The target was the chemoreceptor glutamine deamidase CheD from Ohtaekwangia: MRIKMLNINEMDVSAEPVVYICYGLGSCIGLFLADRTKGLSGGVHIPLPHLSGPSEWKDAISLIDELLQAFQAGGSDLNTLRAKVTGGAQVYGNQVGIGTQNAAVVLKQLCDRKVYIAATDLGGTVSRTARYNSHSGELGFHS

The starting antibody Fv, numbered sequentially along each chain, was: VH: QVQLQESGPGLVKPSQTLSLTCTVSGDPTILFFFNWIRQPPGKGLEYIGYIFQNGNTNYNPSLKSRVTISRDTSKNQFSLKLSSVTAADTAVYYCASLLLAYWGQGTLVTVSS VL: DVVMTQTPLSLPVTLGQPASISCKSSQSLVSEYGYTFLNWFQQRPGQSPKRLISLLSYRDSGVPDRFSGSGSGTDFTLKISRVEAEDVGVYYCWQDYQAPITFGQGTKLEIK

A model of the two together, with the target as the first chain:
């Protein structure tokens, strides 16, 4: 089974079995999608909720758009997708930080587009490494 | 479509505990971050506190000694308890989620003997 | 607590004219990543608050583009480029940078 590391801004969509890995999700979000009717899986590593100006990094809205477009190009409908979402930790105190903003924007985008969210593991104060197995649909973690 | 709905008694006697429930209809996809806010009649909004997906809570310091927020994930419900109420606690109470992106309709709670 | 101060508290406007609401915070709302944790609500008469703008300038889906948010670390502005009858209500700024979340006093927008 192919192993694919998703660094910040990176995404992939595959018709073949793959294990997606997002290392050290602090404030970043790992978003994983599956379409079992079309046999497609994908993932993306999201660093920012939205851009406030020019940046080398992409934001949640644009990355989700690109990922959904890639699934739709492969024949998916949004209503056949199942999402699993992780990350969005707050490393600093009790403040509502950028990790919480990332999580909220990603969840809102998925909900507004009626993409079913099958599982979440969001927030907390500890970063995590996510491992998504596209064959089993299992999302695992290391902290 | 995600909807939030507050429920509970509309009238509470002074010194008793105000108890409200927020029910999420449909998929509990927004259990990540739930908030309670209130608005006294003719006044502005006052933040009460939140509960995260992991059960961690944070309360407004002005209310902290009297507030408990909890969740029942098996029922897609979140609760607010405010103890030792007075007439000053009369307000419309709201639940909200995803950094206040989705709001319930609000429920008026009157504290009166 | 972070104090949020709105001006004006009452804003009568002629239909079709622009409106501007100021909000000031007692401390910077800018995070180490450069995001500004300043948001705006609209509360129409008899309704729940509706989030208009988050993270300074991001307009929520379904919010008309005549609404815009801008500002710097402690000074913020909500603008309505052309006021419509449906815009009547109370507008609140609020911050979610530091706990607890705190709100401005509200600005009541009325049609003259």
């Amino acid at each position: 089974m192919r192993i694919k590391m998703l660094n910040i801004n990176e995404m992939d969509v595959s018709a073949e079995p793959v294990v997606y890995i997002c290392y050290g999700l602090g404030s970043c979000i790992g978003l994983f999608l599956a379409d079992r009717t079309k046999g497609l899986s994908g993932g993306v590593h999201i660093p920012l909720p939205h851009l406030s100006g020019p940046s080398e990094w992409k934001d949640a809205i644009s990355l989700i758009d690109e990922l959904l477009q890639a699934f739709q190009a492969g024949g998916s409908d949004l209503n056949t997708l199942r999402a699993k979402v992780t990350g969005g930790a707050q490393v600093y105190g009790n403040q509502v930080g950028i990790g919480t903003q990332n999580a909220a924007v990603v969840l809102k985008q998925l909900c507004d587009r009626k993409v079913y969210i099958a599982a979440t593991d969001l927030g907390g104060t500890v970063s995590r490494t996510a491992r998504y197995n596209s064959h089993s649909g299992e999302l695992g973690f290391h902290s | 479509q995600v909807q939030l709905q507050e429920s509970g008694p509309g009238l509470v006697k002074p010194s008793q505990t105000l108890s409200l429930t927020c029910t999420v209809s449909g998929d509990p996809t927004i259990l990540f971050f739930f908030n309670w806010i209130r608005q006294p009649p003719g006044k502005g909004l006052e933040y009460i506190g939140y509960i995260f997906q992991n059960g961690n809570t944070n309360y407004n310091p002005s209310l902290k000694s009297r507030v408990t927020i909890s969740r029942d994930t098996s029922k897609n419900q979140f609760s607010l308890k405010l103890s030792s109420v007075t007439a000053a606690d009369t307000a419309v109470y709201y639940c909200a989620s995803l950094l206040l992106a989705y709001w319930g309709q609000g429920t008026l709670v009157t504290v009166s003997s | 607590d972070v104090v949020m101060t709105q001006t004006p508290l009452s804003l009568p406007v002629t239909l079709g004219q622009p409106a501007s609401i100021s909000c000031k915070s007692s401390q910077s709302l800018v995070s180490e990543y450069g995001y500004t944790f300043l948001n705006w609500f609209q509360q129409r008469p008899g309704q729940s608050p509706k989030r208009l703008i988050s993270l300074l300038s991001y307009r929520d889906s379904g919010v008309p583009d005549r609404f815009s948010g801008s500002g710097s670390g402690t000074d913020f502005t909500l603008k309505i480029s052309r006021v419509e009858a449906e815009d009547v209500g109370v507008y609140y700024c609020w911050q979610d940078y530091q706990a607890p979340i705190t709100f401005g006093q509200g600005t009541k927008l009325e049609i003259k």

All structures and effects on binding were computed, and none was tested experimentally.

The first mutant combined VH Y102H and VL D96F. The tyrosine had hydrogen-bonded to target D112, while the aspartate had touched target V96 and bonded to Q101. Predicted binding diminished sharply. The complex could not be modelled reliably, but losing two polar contacts was a plausible cause.

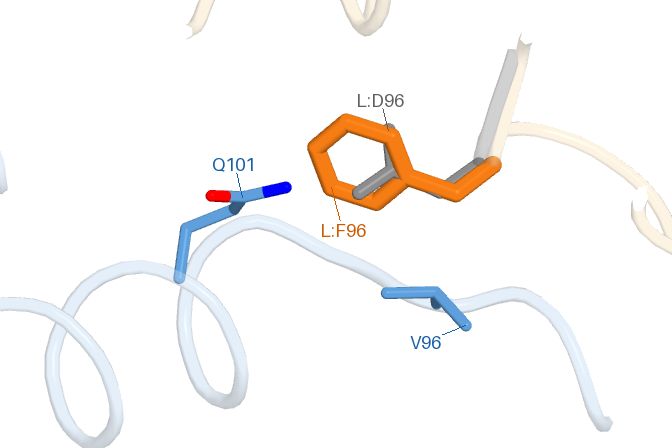
VL D96F, overlaid on the earlier pose near target V96 and Q101, with the old side chain gray, the new one orange and target residues blue. The close-ups each come from a single predicted structure, whose polar contacts are dashed; the text follows the consensus of the predictions, so the two can differ.

VH F32G and VH F52Y replaced one ring that lay against target T100, A103, L107 and L122, and another that grazed T100. Their effect was to reduce modelled binding greatly. No dependable pose emerged. Stripping the side chain from a broad hydrophobic contact probably hurt, although neither replacement was tested alone.

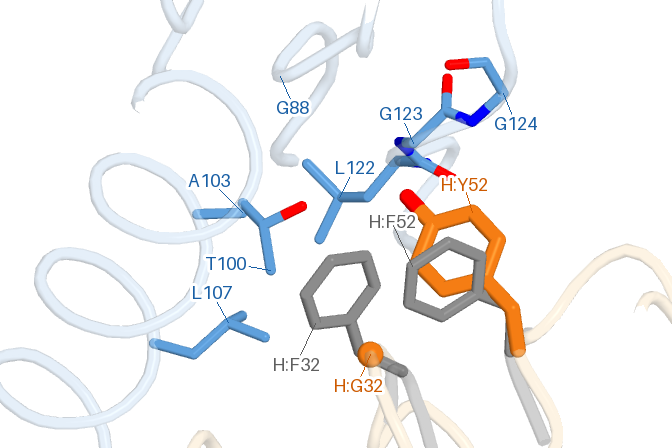
VH F32G and VH F52Y, overlaid on the earlier pose near target T100, A103, L107 and L122.

VH F52E and VL A99L changed residues that only brushed target T100 and N94, respectively. Predicted affinity was higher, and this mutant became the baseline. The glutamate hydrogen-bonded to the target G124 backbone, while the leucine packed against target N94 and V96 and formed a backbone-to-backbone bond with N94. VH D27 and VH N58 also gained hydrogen bonds. Two marginal positions had apparently become useful contacts.

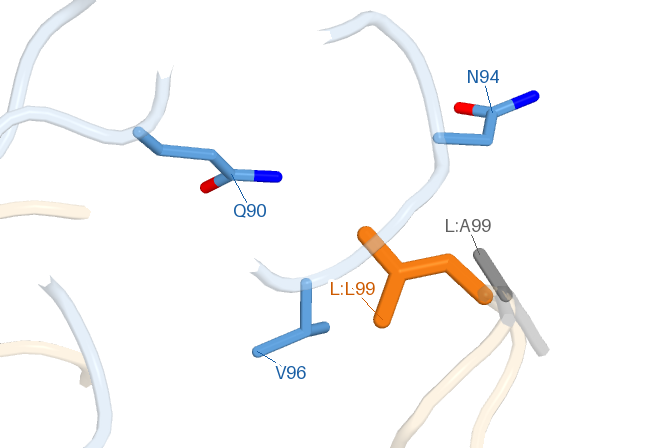
VL A99L beside target Q90, N94 and V96.

The next mutant carried VH T29R, VL Y58R and VL Q98Y. The threonine had hydrogen-bonded to target I117 and T120, the tyrosine had touched target H50 and bonded to the L51 and S52 backbones, and the glutamine had met target Q95. Computed binding fell far below the baseline. VH R29 only skimmed the surface, VL R58 contacted target H50 and I61 and formed a salt bridge with D59, and VL Y98 stayed on target Q95. The salt bridge may not have made up for the lost hydrogen bonds.

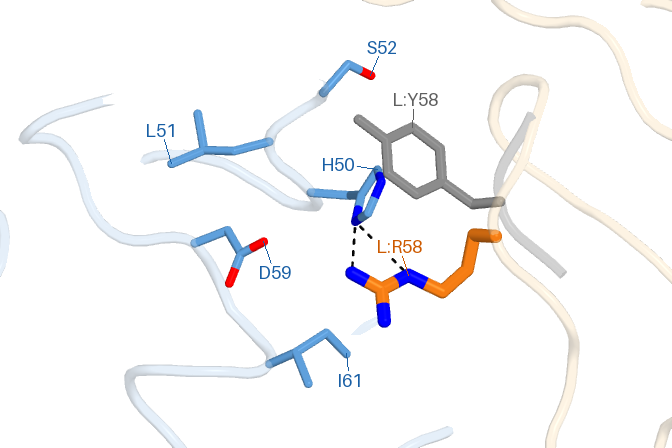
VL Y58R among target H50, L51, S52, D59 and I61.

VL Y35W was paired with VL D60N. The tyrosine had rested against target L48, P49, H50 and I98 and bonded to the H50 backbone, whereas the aspartate hardly reached target K108. The pair reduced predicted binding severely and gave no trustworthy pose. The larger indole may have fitted poorly where the phenol supplied both packing and a hydrogen bond.

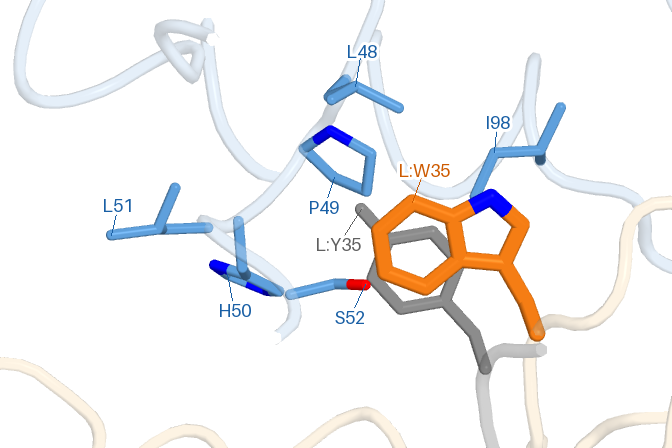
VL Y35W near target L48, P49, H50 and I98.

VH T29R returned with VH L98N, replacing the threonine bonded to target I117 and T120 and a leucine lying against target L107 and K108. Modelled affinity was higher than the baseline's, and both replacements were kept. The arginine packed against target Y116, the asparagine made no lasting contact, and VH F32 gained target A104. Arginine can lie favorably along an aromatic ring, but several hydrogen bonds disappeared, so the contacts did not fully explain the gain.

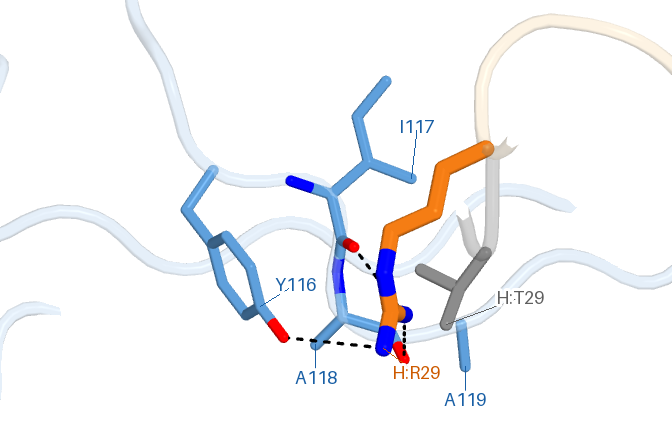
VH T29R beside target Y116, I117, A118 and A119.

VH L99Y and VL F37I altered a leucine touching target T100 and Q101 and a phenylalanine covering target G97 and I98. Expected binding was greatly diminished, and the antibody could not be placed with confidence. Added bulk at one position or a lost ring at the other could have spoiled the fit along this stretch.

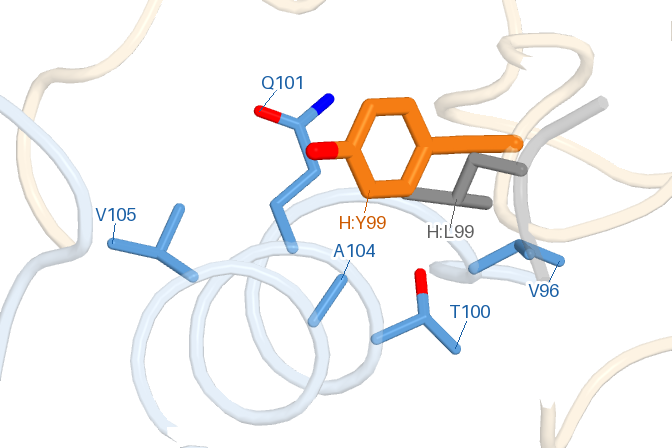
VH L99Y near target V96, T100, Q101 and A104.

Another mutant combined VH A101E, VL Y58R and VL Y97V. The alanine had no stable contact, VL Y58 touched target H50, and VL Y97 hydrogen-bonded to target Q95 and V96. Together they improved predicted binding and formed the new baseline. The arginine kept the packing on target H50 and added a hydrogen bond, while the glutamate and valine only grazed the target. Unchanged VL E32 settled against target G97 and I98 and bonded to the I98 backbone. These gains may have outweighed the lost tyrosine contacts, though no single replacement could be credited.

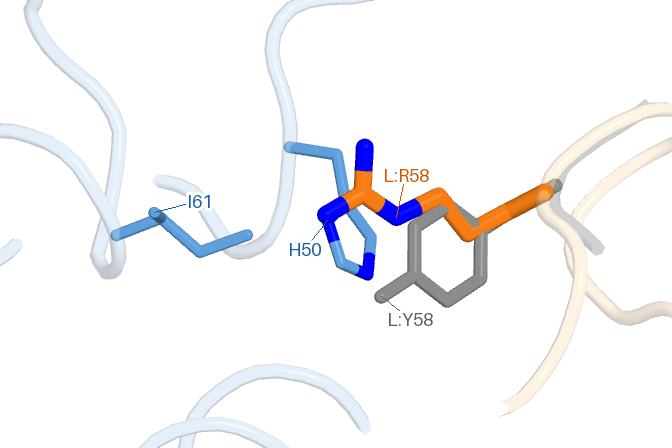
VL Y58R beside target H50 and I61.

VH E52L and VL E32S replaced the glutamates bonded to the backbones of target G124 and I98, respectively. Computed affinity was lower than the baseline's. The leucine touched target G123, the serine made no consistent contact, and VL Y33 lost target L48 and W57. The likely cost was the two backbone bonds, since a leucine side chain cannot accept one and serine has little reach.

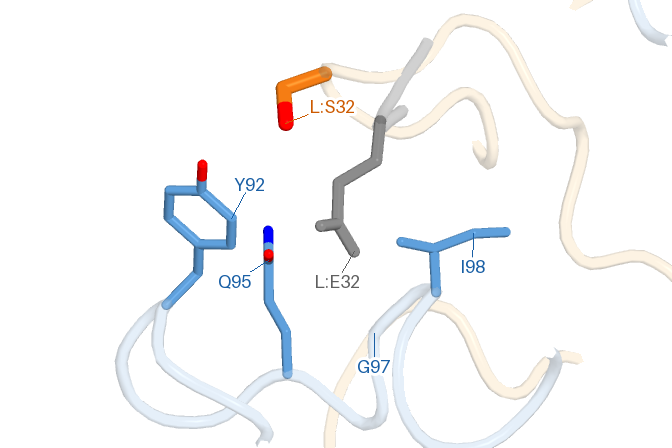
VL E32S near target Y92, Q95, G97 and I98.

VH L99Y was then combined with VL L99Q. The VH leucine had contacted target V96, T100 and Q101, while the VL leucine had covered target N94 through V96. Predicted binding dropped steeply. The tyrosine retained only target T100, and the glutamine lost the backbone bond to target N94 and most of the packing. New hydrogen bonds elsewhere in VL did not compensate, suggesting that the surface around target V96 suited aliphatic side chains.

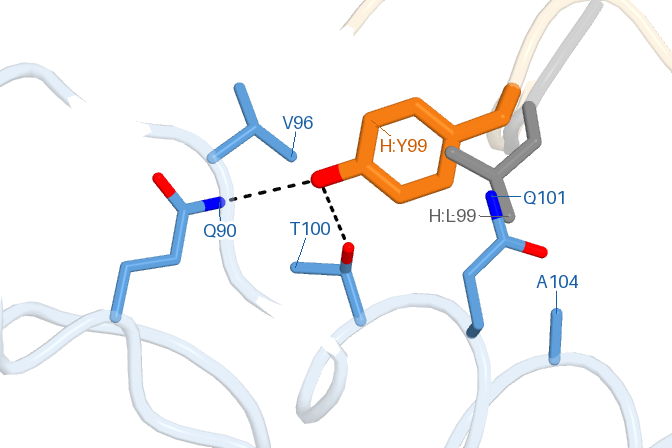
VH L99Y among target Q90, V96, T100, Q101 and A104.

VL E32V and VL R58N changed the residues hydrogen-bonded to target I98 and H50, respectively. The result was reduced binding in the model. The valine lay against target Y92 instead, and the asparagine touched target H50 without bonding to it. VL Y33 again lost target L48 and W57, hinting that the neighboring glutamate helped position this loop.

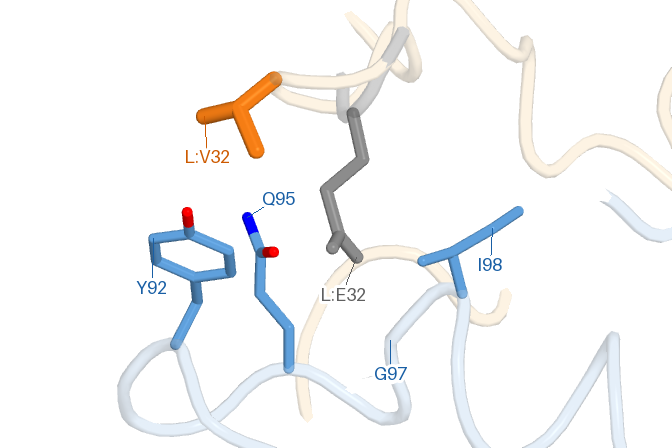
VL E32V near target Y92, Q95, G97 and I98.

VL Y35F came with VL L55H. The tyrosine had packed against target L48, P49 and I98 and bonded to the H50 backbone, and the leucine had touched target Q101. Predicted affinity was lower than the baseline's. The phenylalanine kept the packing without the bond, while the histidine bonded to target H50 and Q101. VL E32 also lost its bond to target I98. Bonds to the target backbone may have mattered more than those gained, although the hydroxyl's role was not isolated.

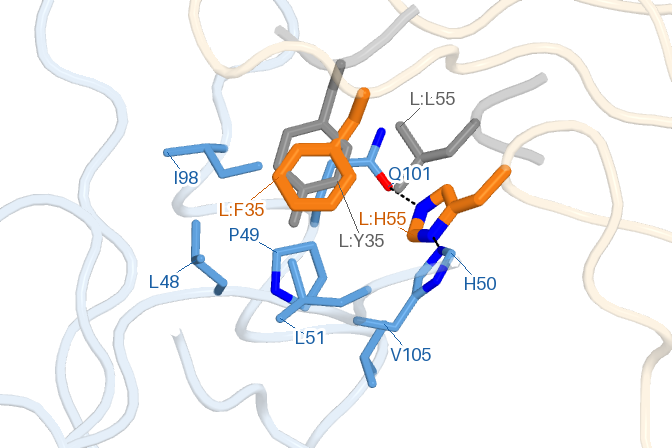
VL Y35F and VL L55H among target L48, P49, H50, I98 and Q101.

VL Y33E and VL R58L replaced a ring contacting target L48, W57 and I98 and the arginine bonded to target H50. Modelled binding diminished. The glutamate retained only target I98, the leucine touched target H50 without a bond, and VL E32 lost its backbone bond. A carboxylate was probably a poor match for this hydrophobic patch, especially next to another glutamate.

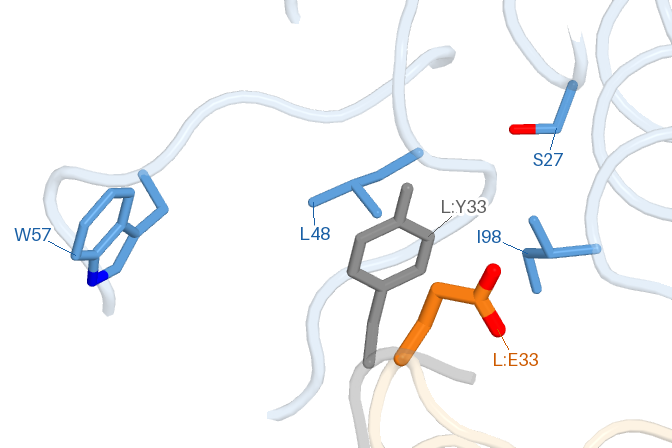
VL Y33E near target S27, L48, W57 and I98.

VH I30T and VH F32H altered an isoleucine on target L107 and C111 and the ring spanning target T100, A103, A104, L107 and L122. Their effect was a large reduction in predicted binding. The threonine kept both contacts, but the histidine lost target T100 and L122, and VH R29 left target Y116. More polar side chains seemed ill suited to this largely nonpolar helix face.

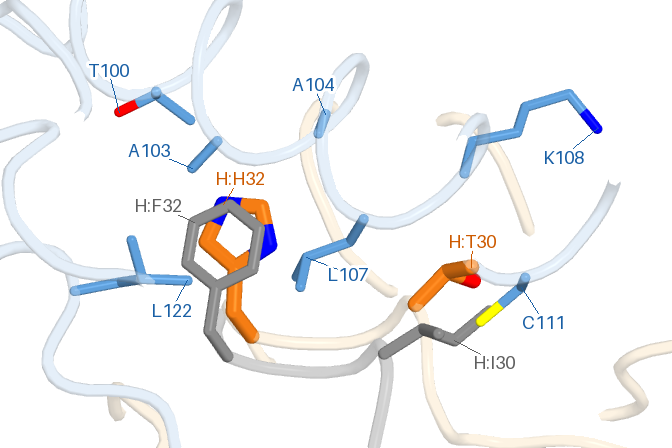
VH I30T and VH F32H near target T100, A103, A104, L107, C111 and L122.

The best design carried VH T29R, F52E, L98N and A101E with VL Y58R, Y97V and A99L, and was predicted to bind far better than the start, with a confidently modelled interface: VH: QVQLQESGPGLVKPSQTLSLTCTVSGDPRILFFFNWIRQPPGKGLEYIGYIEQNGNTNYNPSLKSRVTISRDTSKNQFSLKLSSVTAADTAVYYCASNLLEYWGQGTLVTVSS VL: DVVMTQTPLSLPVTLGQPASISCKSSQSLVSEYGYTFLNWFQQRPGQSPKRLISLLSRRDSGVPDRFSGSGSGTDFTLKISRVEAEDVGVYYCWQDVQLPITFGQGTKLEIK

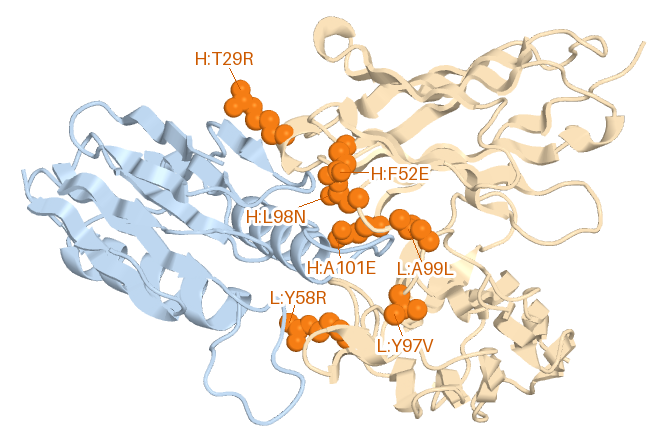
The final complex, with the target pale blue, the binder pale orange and side chains that differ from the start shown as orange spheres.

Overall, the predictions favored hydrophobic packing supported by hydrogen bonds to the target's loops. The target helix face from T100 to C111 suited phenylalanine at VH 32 and aliphatic residues at VH 30 and VH 99. The target surface around L48, P49, W57 and I98 suited aromatic rings at VL 33, 35 and 37, and target N94 through V96 suited leucine at VL 99.

The favored polar contacts came from glutamates at VH 52 and VL 32 and tyrosine at VL 35, which reached the backbones of target G124, I98 and H50, respectively. Arginines at VH 29 and VL 58 met target Y116 and H50, but their value may have depended on context, since both also appeared in a much poorer mutant alongside VL Q98Y.

The predictions argued against glycine or histidine at VH 32, tyrosine at VH 99, glutamine at VL 99, glutamate at VL 33, shorter side chains at VL 32, and phenylalanine or tryptophan at VL 35. Because every mutant combined replacements, these preferences for individual positions remained inferences.